# A nanobody at the edge of Mflv_4140

Our target is Mflv_4140, a protein of the UPF0102 family from Actinomycetes. The site we will look at is a strand near its C-terminus, together with the adjoining loops and some nearby helical surface.

Here is the target sequence: MTRTDTRAGVGALGEQLAVDYLQGLGLRVLARNWRCRYGELDVVVADDAVQAVVFVEVKTRTTDRFGGVAEAVTPVKVRRLRRLAGLWLSEQDARWESVRLDVVTVRIGQGRSPELTHIEGVG

And here is the starting nanobody: DVQLQASGGGSVQAGGSLRLSCVASQNLSSNVPMGWYRQVPGSQRERVALIRGNYTSYAGSVEGRFTISRDNAKNSIYLQMNNLKPEDSAVYYCRAEPGEDYWGQGTQVTVSS

Predicted structure:
């Protein structure tokens, strides 16, 4: 019987924890795991109070070794995220007053509560 | 009501460090979001960092340089600011979320080049 101890299962848990966090901020989920030929977007949310759309890259890790938020926000990764965000937006009828790119990292460790770090506005 | 007082500001050279402190007048649950904001005269106030339980958030402009922490026993949050830059110069405020519209006097941080 397969359990959630695989890399795919850990990543799915980390993404769900990130989504729960974002919804707790009052953000509305517009898309999850959206894919196109150039890549994928992990989570897309709306902040309806200010008519903003936020594209959120989720990184899950299972160790205390610091790969950190810095590795998740490299210029190459931000440019890729920005391109994918543009493609997603081109498919929508809705318009938003602003667009933001965020990163959420989730550390999932044995015997410890999950820890989450959220970086607002990486690009 | 709860009063929050920020302190620890000062003048430093670029590349330097400062640690800001914010103490609450009464105990707040760790699930009450608390945070740091900053403002340069003539500009809008910017949220710098927020902490709630095991969750932290940061503005992208301070990522990797600033660290928020909370000490519930002392009813305090802290902002460790490393590798400071002239653009970090501002008045820094702390606030519990949801907060009142009143921000108080804050603490001035000045970073010289």
């Amino acid at each position: 019987m397969t359990r959630t101890d695989t890399r795919a299962g850990v990543g799915a848990l980390g993404e769900q924890l990130a989504v729960d966090y974002l919804q707790g901020l009052g953000l509305r989920v517009l898309a999850r795991n959206w894919r196109c030929r150039y890549g994928e977007l992990d989570v897309v949310v709306a902040d309806d109070a200010v008519q903003a759309v936020v594209f959120v890259e989720v990184k899950t890790r299972t160790t205390d070794r610091f790969g950190g938020v810095a590795e998740a926000v490299t210029p190459v990764k931000v440019r890729r995220l920005r391109r994918l965000a543009g493609l997603w937006l081109s498919e929508q009828d809705a318009r938003w007053e602003s667009v933001r790119l965020d990163v959420v990292t989730v550390r999932i460790g044995q015997g410890r509560s999950p820890e989450l770090t959220h970086i607002e506005g990486v690009g | 009501d709860v009063q929050l007082q920020a302190s620890g500001g000062g003048s430093v050279q670029a590349g330097g460090s400062l640690r800001l402190s914010c103490v609450a007048s009464q105990n707040l649950s760790s699930n009450v979001p608390m945070g740091w904001y900053r403002q340069v005269p003539g500009s809008q106030r910017e949220r710098v960092a927020l902490i709630r339980g095991n969750y932290t958030s940061y503005a992208g402009s301070v990522e990797g340089r600033f660290t928020i922490s909370r000490d519930n026993a002392k009813n305090s949050i802290y902002l460790q600011m490393n590798n400071l830059k002239p653009e970090d110069s501002a008045v820094y405020y702390c606030r519990a979320e949801p907060g009142e519209d009143y921000w108080g006097q804050g603490t001035q941080v000045t970073v010289s080049s």

Residues are numbered sequentially along each chain, with no antibody numbering scheme. Every structure and every change in binding we discuss comes from a computer model's assessment of predicted interfaces, with nothing measured.

At the start, the nanobody's CDR2 lies along the target strand that runs from Glu115 to Glu120. Binder residues Asn54, Thr56 and Tyr58, followed by framework Gly60, form backbone hydrogen bonds with target Leu116, His118 and Glu120, much as neighbouring strands do in a sheet. In between, binder Tyr55 rests against target Tyr21 and Leu116, and binder Ser57 against His118. From the framework, Arg47 makes a salt bridge with target Glu120, while Glu63 reaches target Val69, Ala70 and Ile119.

In each round we make one substitution in the nanobody and compare it with the baseline, the best design so far.

## Along the target strand

We begin with N54S, which is predicted to bind far more weakly. The binder's Asn54 lies against target Glu115 and hydrogen-bonds to the backbones of Pro114 and Leu116. With serine, the model finds no reliable placement for the nanobody. Perhaps the shorter side chain cannot reach far enough to support this end of the pairing.

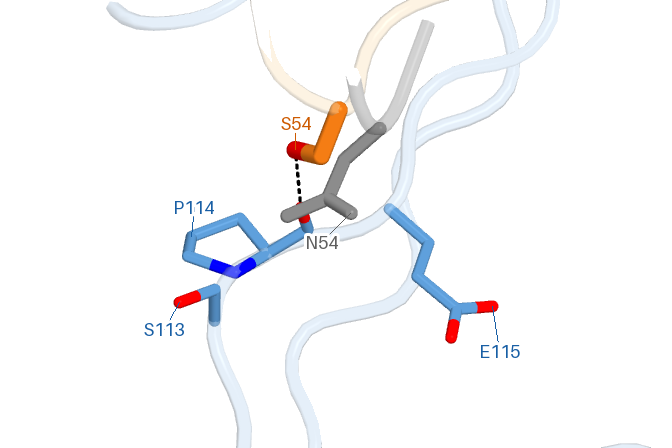
N54S beside target Ser113, Pro114 and Glu115; in all close-ups the old side chain is gray, the new one orange and the target's residues blue. Each close-up shows one of several predicted models, with close polar atoms joined by dashes; the text counts only contacts that most of the models share.

Next comes Y58G, and predicted binding is sharply reduced. The binder's Tyr58 covers target Thr117 and Ile119 while its backbone pairs with His118 and Glu120. Glycine leaves the binding mode uncertain, plausibly because it both removes that cover and makes the chain more flexible.

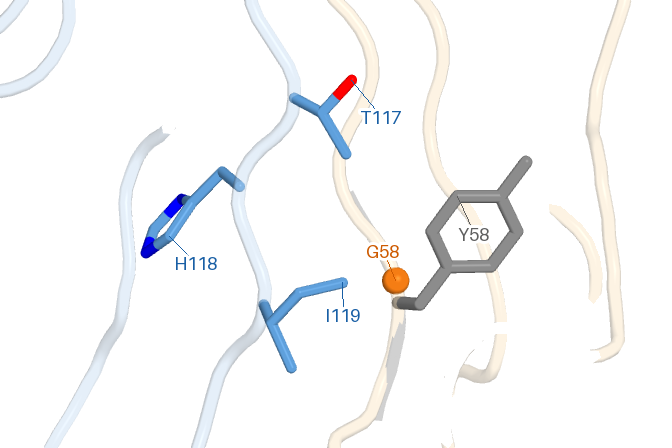
Y58G with target Thr117, His118 and Ile119.

At the same position, Y58V is expected to reduce affinity, though less severely. Valine is hydrophobic and comfortable in strands, yet no dependable pose emerges. It may simply be too short to spread over target Thr117 and Ile119 as the ring does.

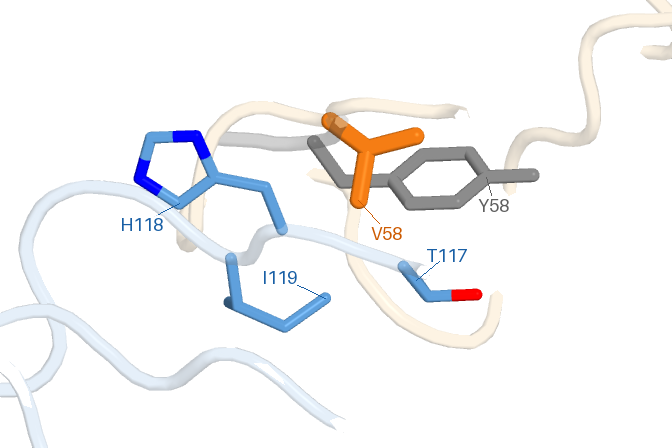
Y58V with target Thr117, His118 and Ile119.

## Over in CDR1

P33E is expected to be a much weaker binder. The binder's Pro33 has no consistent contact with the target, and the glutamate variant cannot be positioned with confidence, so contacts do not explain this result. Proline might be shaping the loop, or a negative charge might be unwelcome here.

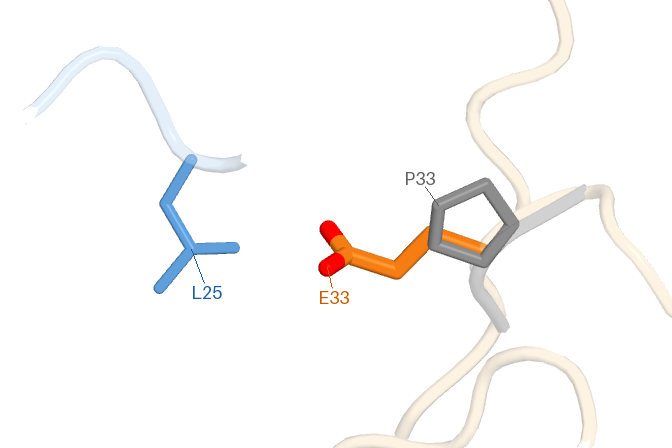
P33E, laid onto the earlier design's pose, with target Leu25.

## CDR2, from target Ser113 to Glu120

Back in CDR2, N54R is predicted to bind more tightly. The arginine keeps the backbone hydrogen bond to target Leu116, stretches along Ser113, Pro114 and Glu115, and forms a salt bridge with Glu115. Asparagine's hydrogen bond to Pro114 disappears, as does the one from binder Glu63 to target Ala70. Longer reach and a complementary charge seem to outweigh those losses, and Arg54 joins the baseline.

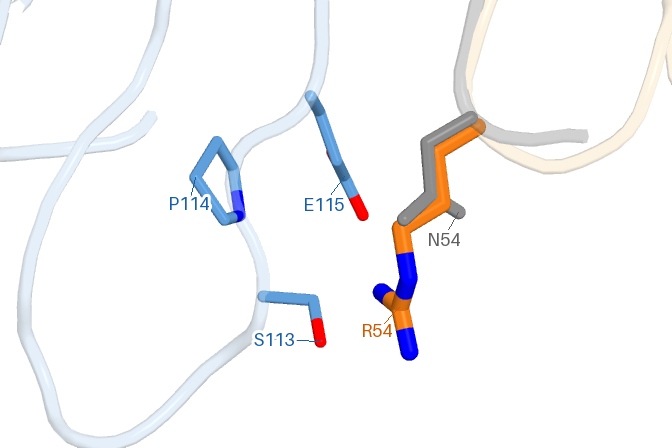
N54R next to target Ser113, Pro114 and Glu115.

One residue along, Y55Q improves predicted binding. The binder's tyrosine touches target Tyr21 and Leu116, whereas glutamine in this model touches only Tyr21. Notice that the contacts alone would not suggest a gain. A flexible, polar side chain may settle beside Tyr21 more easily than a rigid ring. We carry Gln55 forward.

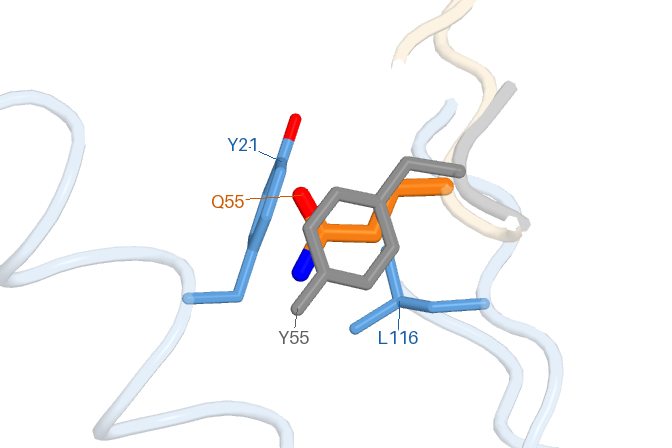
Y55Q next to target Tyr21 and Leu116.

The substitution A59T is expected to enhance affinity. Alanine and threonine both just graze target Glu120, so the direct contacts offer no explanation. Elsewhere, binder Arg54 is no longer close to target Arg107, which may relieve repulsion between positive charges. Threonine's liking for extended backbones could also help. Thr59 stays in the baseline.

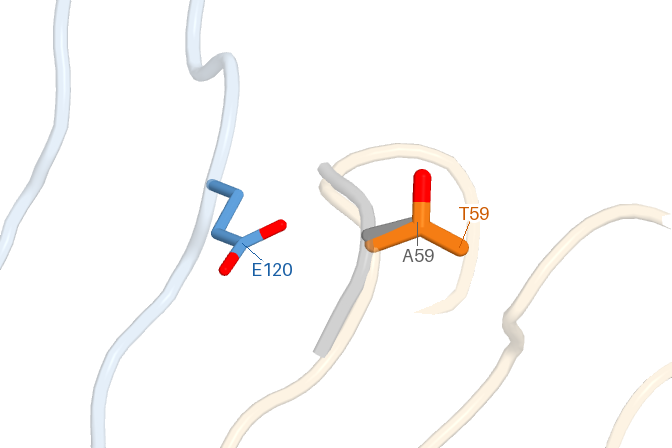
A59T near target Glu120.

With S57R, predicted binding is greatly reduced. The binder's small Ser57 sits against target His118, between residues that pair with the target's backbone. The arginine variant has no well-defined pose. Even with acidic Glu120 nearby on the target, there may be too little room for so long a side chain.

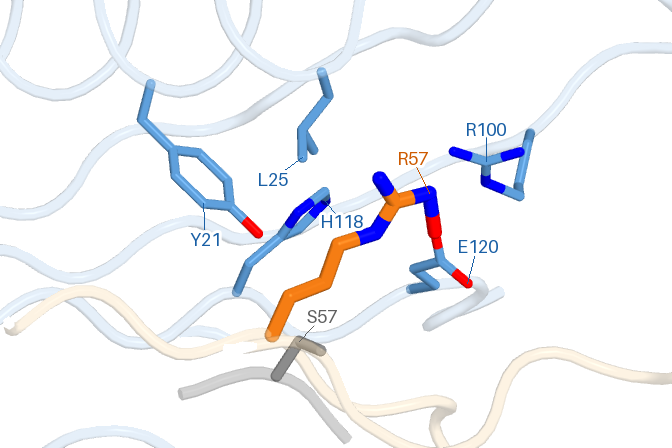
S57R among target Tyr21, Leu25, Arg100, His118 and Glu120.

## The Glu115 and Tyr21 patches

Now take R54S, which is predicted to bind much more weakly than the baseline. Serine cannot reproduce the binder arginine's salt bridge to target Glu115 or its reach along Ser113 and Pro114, and the complex becomes uncertain. Since serine also fares poorly against the original asparagine, lost charge is probably only part of the story.

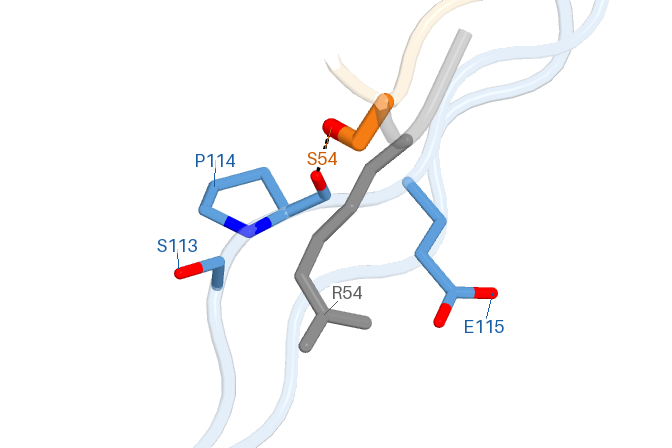
R54S beside target Ser113, Pro114 and Glu115.

R54G is expected to reduce affinity steeply as well. With no side chain, the binder has nothing here to lay against target Ser113 through Glu115, and the model cannot settle on a pose. Glycine could in principle still pair with Leu116, which suggests that this backbone bond needs side-chain support. We keep Arg54.

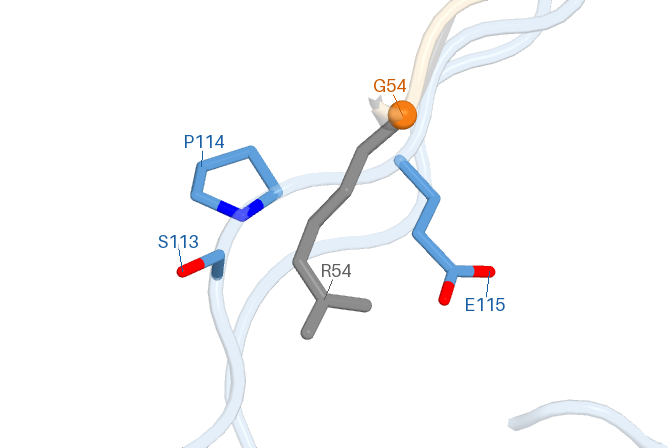
R54G beside target Ser113, Pro114 and Glu115.

The reversion Q55Y is expected to give a weaker binder. Tyrosine again touches target Leu116 in addition to Tyr21, which the binder's glutamine already reaches. So the preference for glutamine holds with Thr59 in place, and touching more of the target does not guarantee a better prediction.

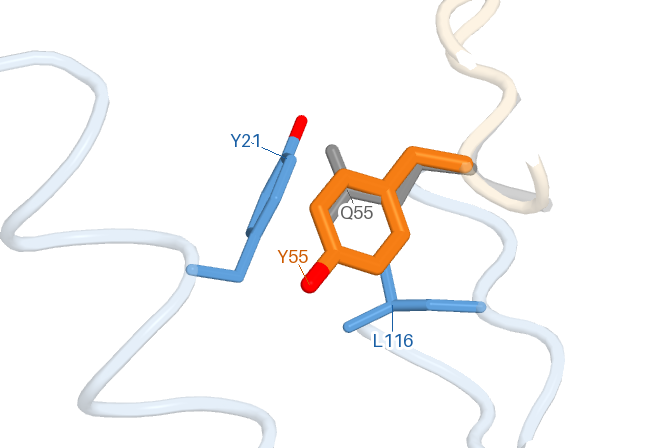
Q55Y with target Tyr21 and Leu116.

For Q55F, predicted binding is reduced by a wide margin. Phenylalanine meets target Tyr21 and Leu116 just as tyrosine does, so the contacts do not account for the larger drop. The order of glutamine, then tyrosine, then phenylalanine suggests that this binder position benefits from a polar tip. Gln55 remains.

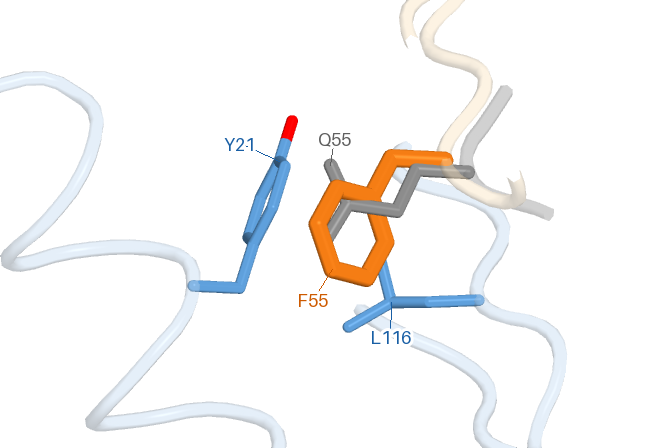
Q55F with target Tyr21 and Leu116.

## Facing target Thr117, His118 and Ile119

S57P is expected to be a far weaker binder. Where the binder's serine rests against target His118, proline yields no trustworthy arrangement. Its ring restricts the backbone and removes the amide hydrogen, which could distort the segment that lines up with the target strand.

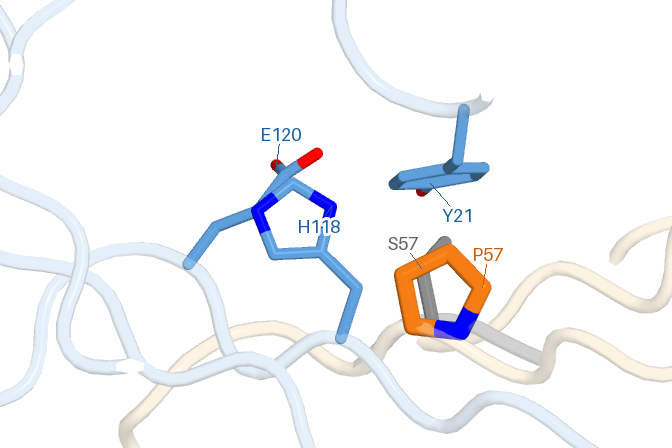
S57P, laid onto the earlier design's pose, with target Tyr21, His118 and Glu120.

Moving to T56D, we get a design predicted to bind far more weakly. The binder's Thr56 pairs through its backbone with target Leu116 and His118, and also hydrogen-bonds to Thr117 and the Leu116 backbone. With aspartate, the pose is in doubt. Aspartate is a poor strand former, and its charge is probably costly to shield from water here.

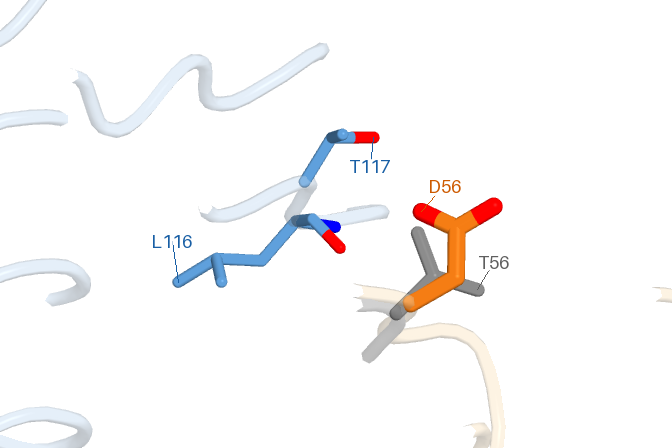
T56D, laid onto the earlier design's pose, with target Leu116 and Thr117.

S57N brings a large reduction in predicted binding. Asparagine is polar like the binder's serine and only modestly bigger, but the fit against target His118 gives way to an unresolved complex. Polarity alone is apparently insufficient, and the space may be tight.

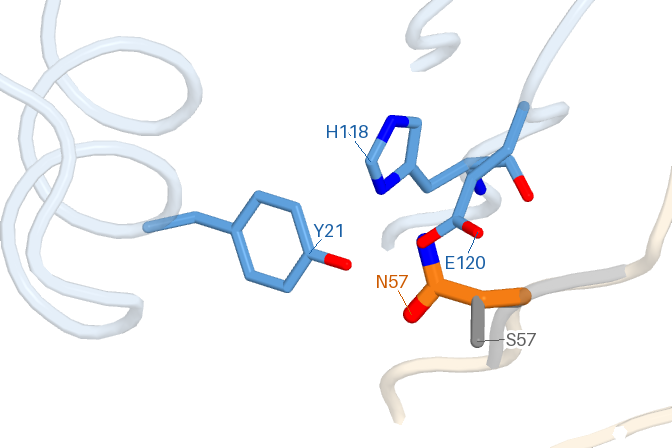
S57N, laid onto the earlier design's pose, with target Tyr21, His118 and Glu120.

Then Y58N is expected to reduce affinity substantially. A short amide replaces the binder's broad ring over target Thr117 and Ile119, and the model offers no convincing pose. Asparagine is likely both too small and too polar to cover the isoleucine well.

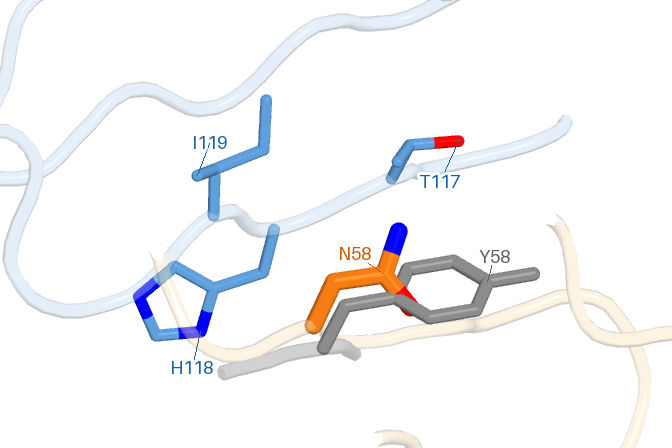
Y58N beside target Thr117, His118 and Ile119.

S57G, too, is predicted to bind much more weakly. The serine side chain that meets target His118 is gone, and the nanobody's placement is uncertain. Crowding cannot explain this one. Taken with arginine, proline and asparagine, it suggests that binder position 57 needs a small side chain that fills the space while keeping the backbone in shape.

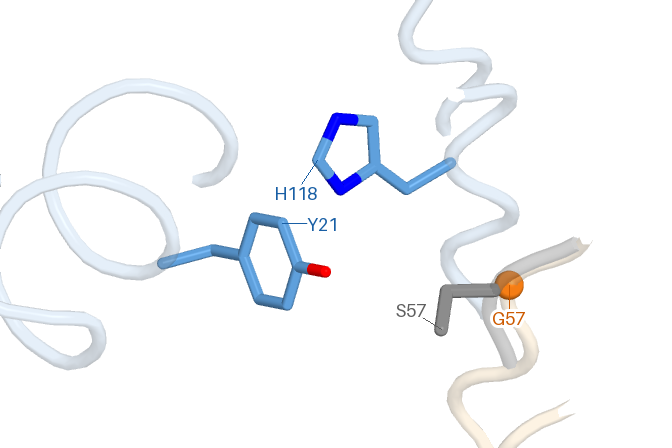
S57G, laid onto the earlier design's pose, with target Tyr21 and His118.

With T56V, the nanobody is expected to be a stronger binder. Valine keeps the backbone pairing with target Leu116 and His118, and nestles against Thr117 where threonine made a hydrogen bond. Binder Glu63 also regains its hydrogen bond to the backbone of target Ala70. Valine has nearly threonine's shape, so with aspartate in mind we can infer that an uncharged, beta-branched side chain matters more than the hydroxyl. Val56 enters the baseline.

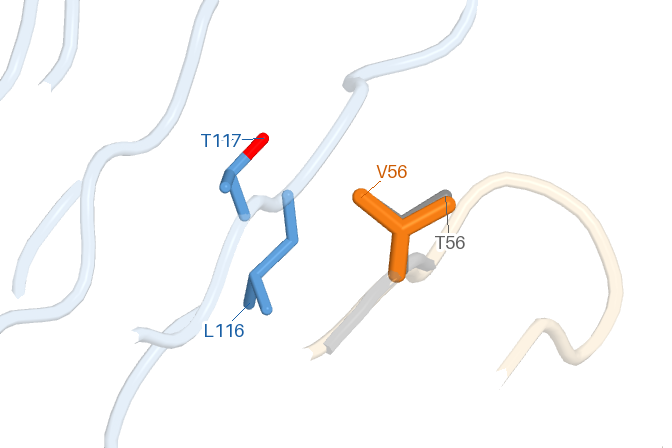
T56V beside target Leu116 and Thr117.

Y58H is expected to reduce affinity. Histidine preserves the backbone bonds to target His118 and Glu120 and still touches Ile119, but loses tyrosine's contact with Thr117. Binder Glu63 gives up its bond to target Ala70, and binder Gln55 loses a contact with target Leu116 that it has in the current baseline. The smaller ring seems only a partial substitute, so we keep Tyr58.

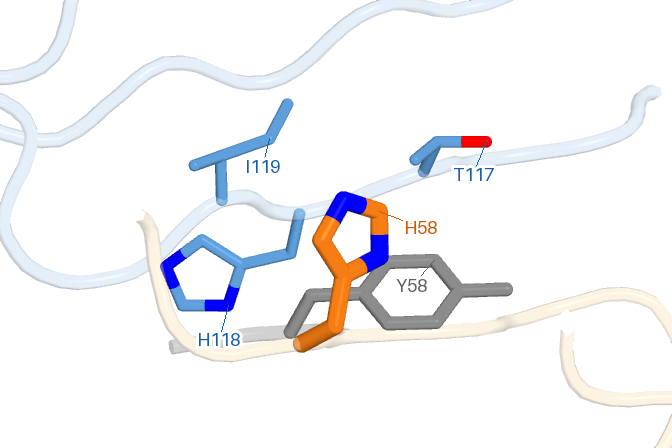
Y58H beside target Thr117, His118 and Ile119.

## The interface as a whole

The best design overall is the one reached with T56V, which carries N54R, Y55Q, T56V and A59T. It is predicted to bind far more tightly than the starting nanobody, and its interface is modelled with confidence.

Its sequence is: DVQLQASGGGSVQAGGSLRLSCVASQNLSSNVPMGWYRQVPGSQRERVALIRGRQVSYTGSVEGRFTISRDNAKNSIYLQMNNLKPEDSAVYYCRAEPGEDYWGQGTQVTVSS

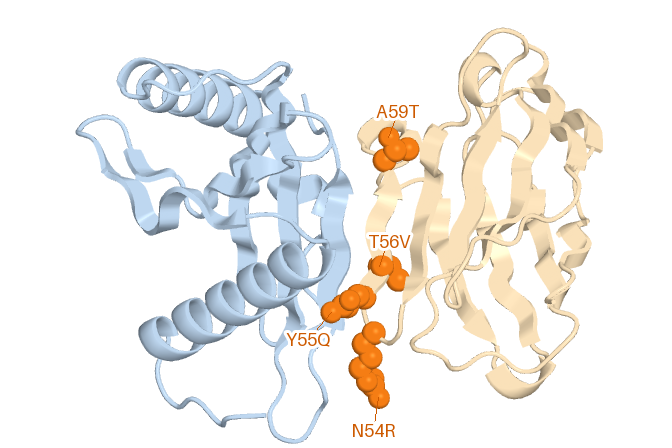
The whole final complex, with the target in pale blue, the binder in pale orange and the side chains that differ from the start as orange spheres.

So what does this target want? The predictions favor a binder that pairs its backbone with target Leu116, His118 and Glu120 through positions 54, 56, 58 and 60. Framework Arg47 adds a salt bridge to target Glu120, and Glu63 meets target Val69, Ala70 and Ile119, although neither is varied here.

For the binder's side chains, the predictions favor long, positive arginine at 54 to meet target Glu115, and flexible, polar glutamine at 55 beside Tyr21 and Leu116. At 56 they favor uncharged, branched valine against Thr117, at 57 small serine against His118, and at 58 a broad tyrosine ring across Thr117 and Ile119. Threonine is preferred to alanine at 59, possibly for indirect reasons.

They disfavor serine or glycine at 54, aromatic rings at 55, aspartate at 56, glutamate in place of Pro33, and every replacement tried for Ser57 or Tyr58. Above all, they favor keeping the strand pairing intact and choosing side chains that fit around it.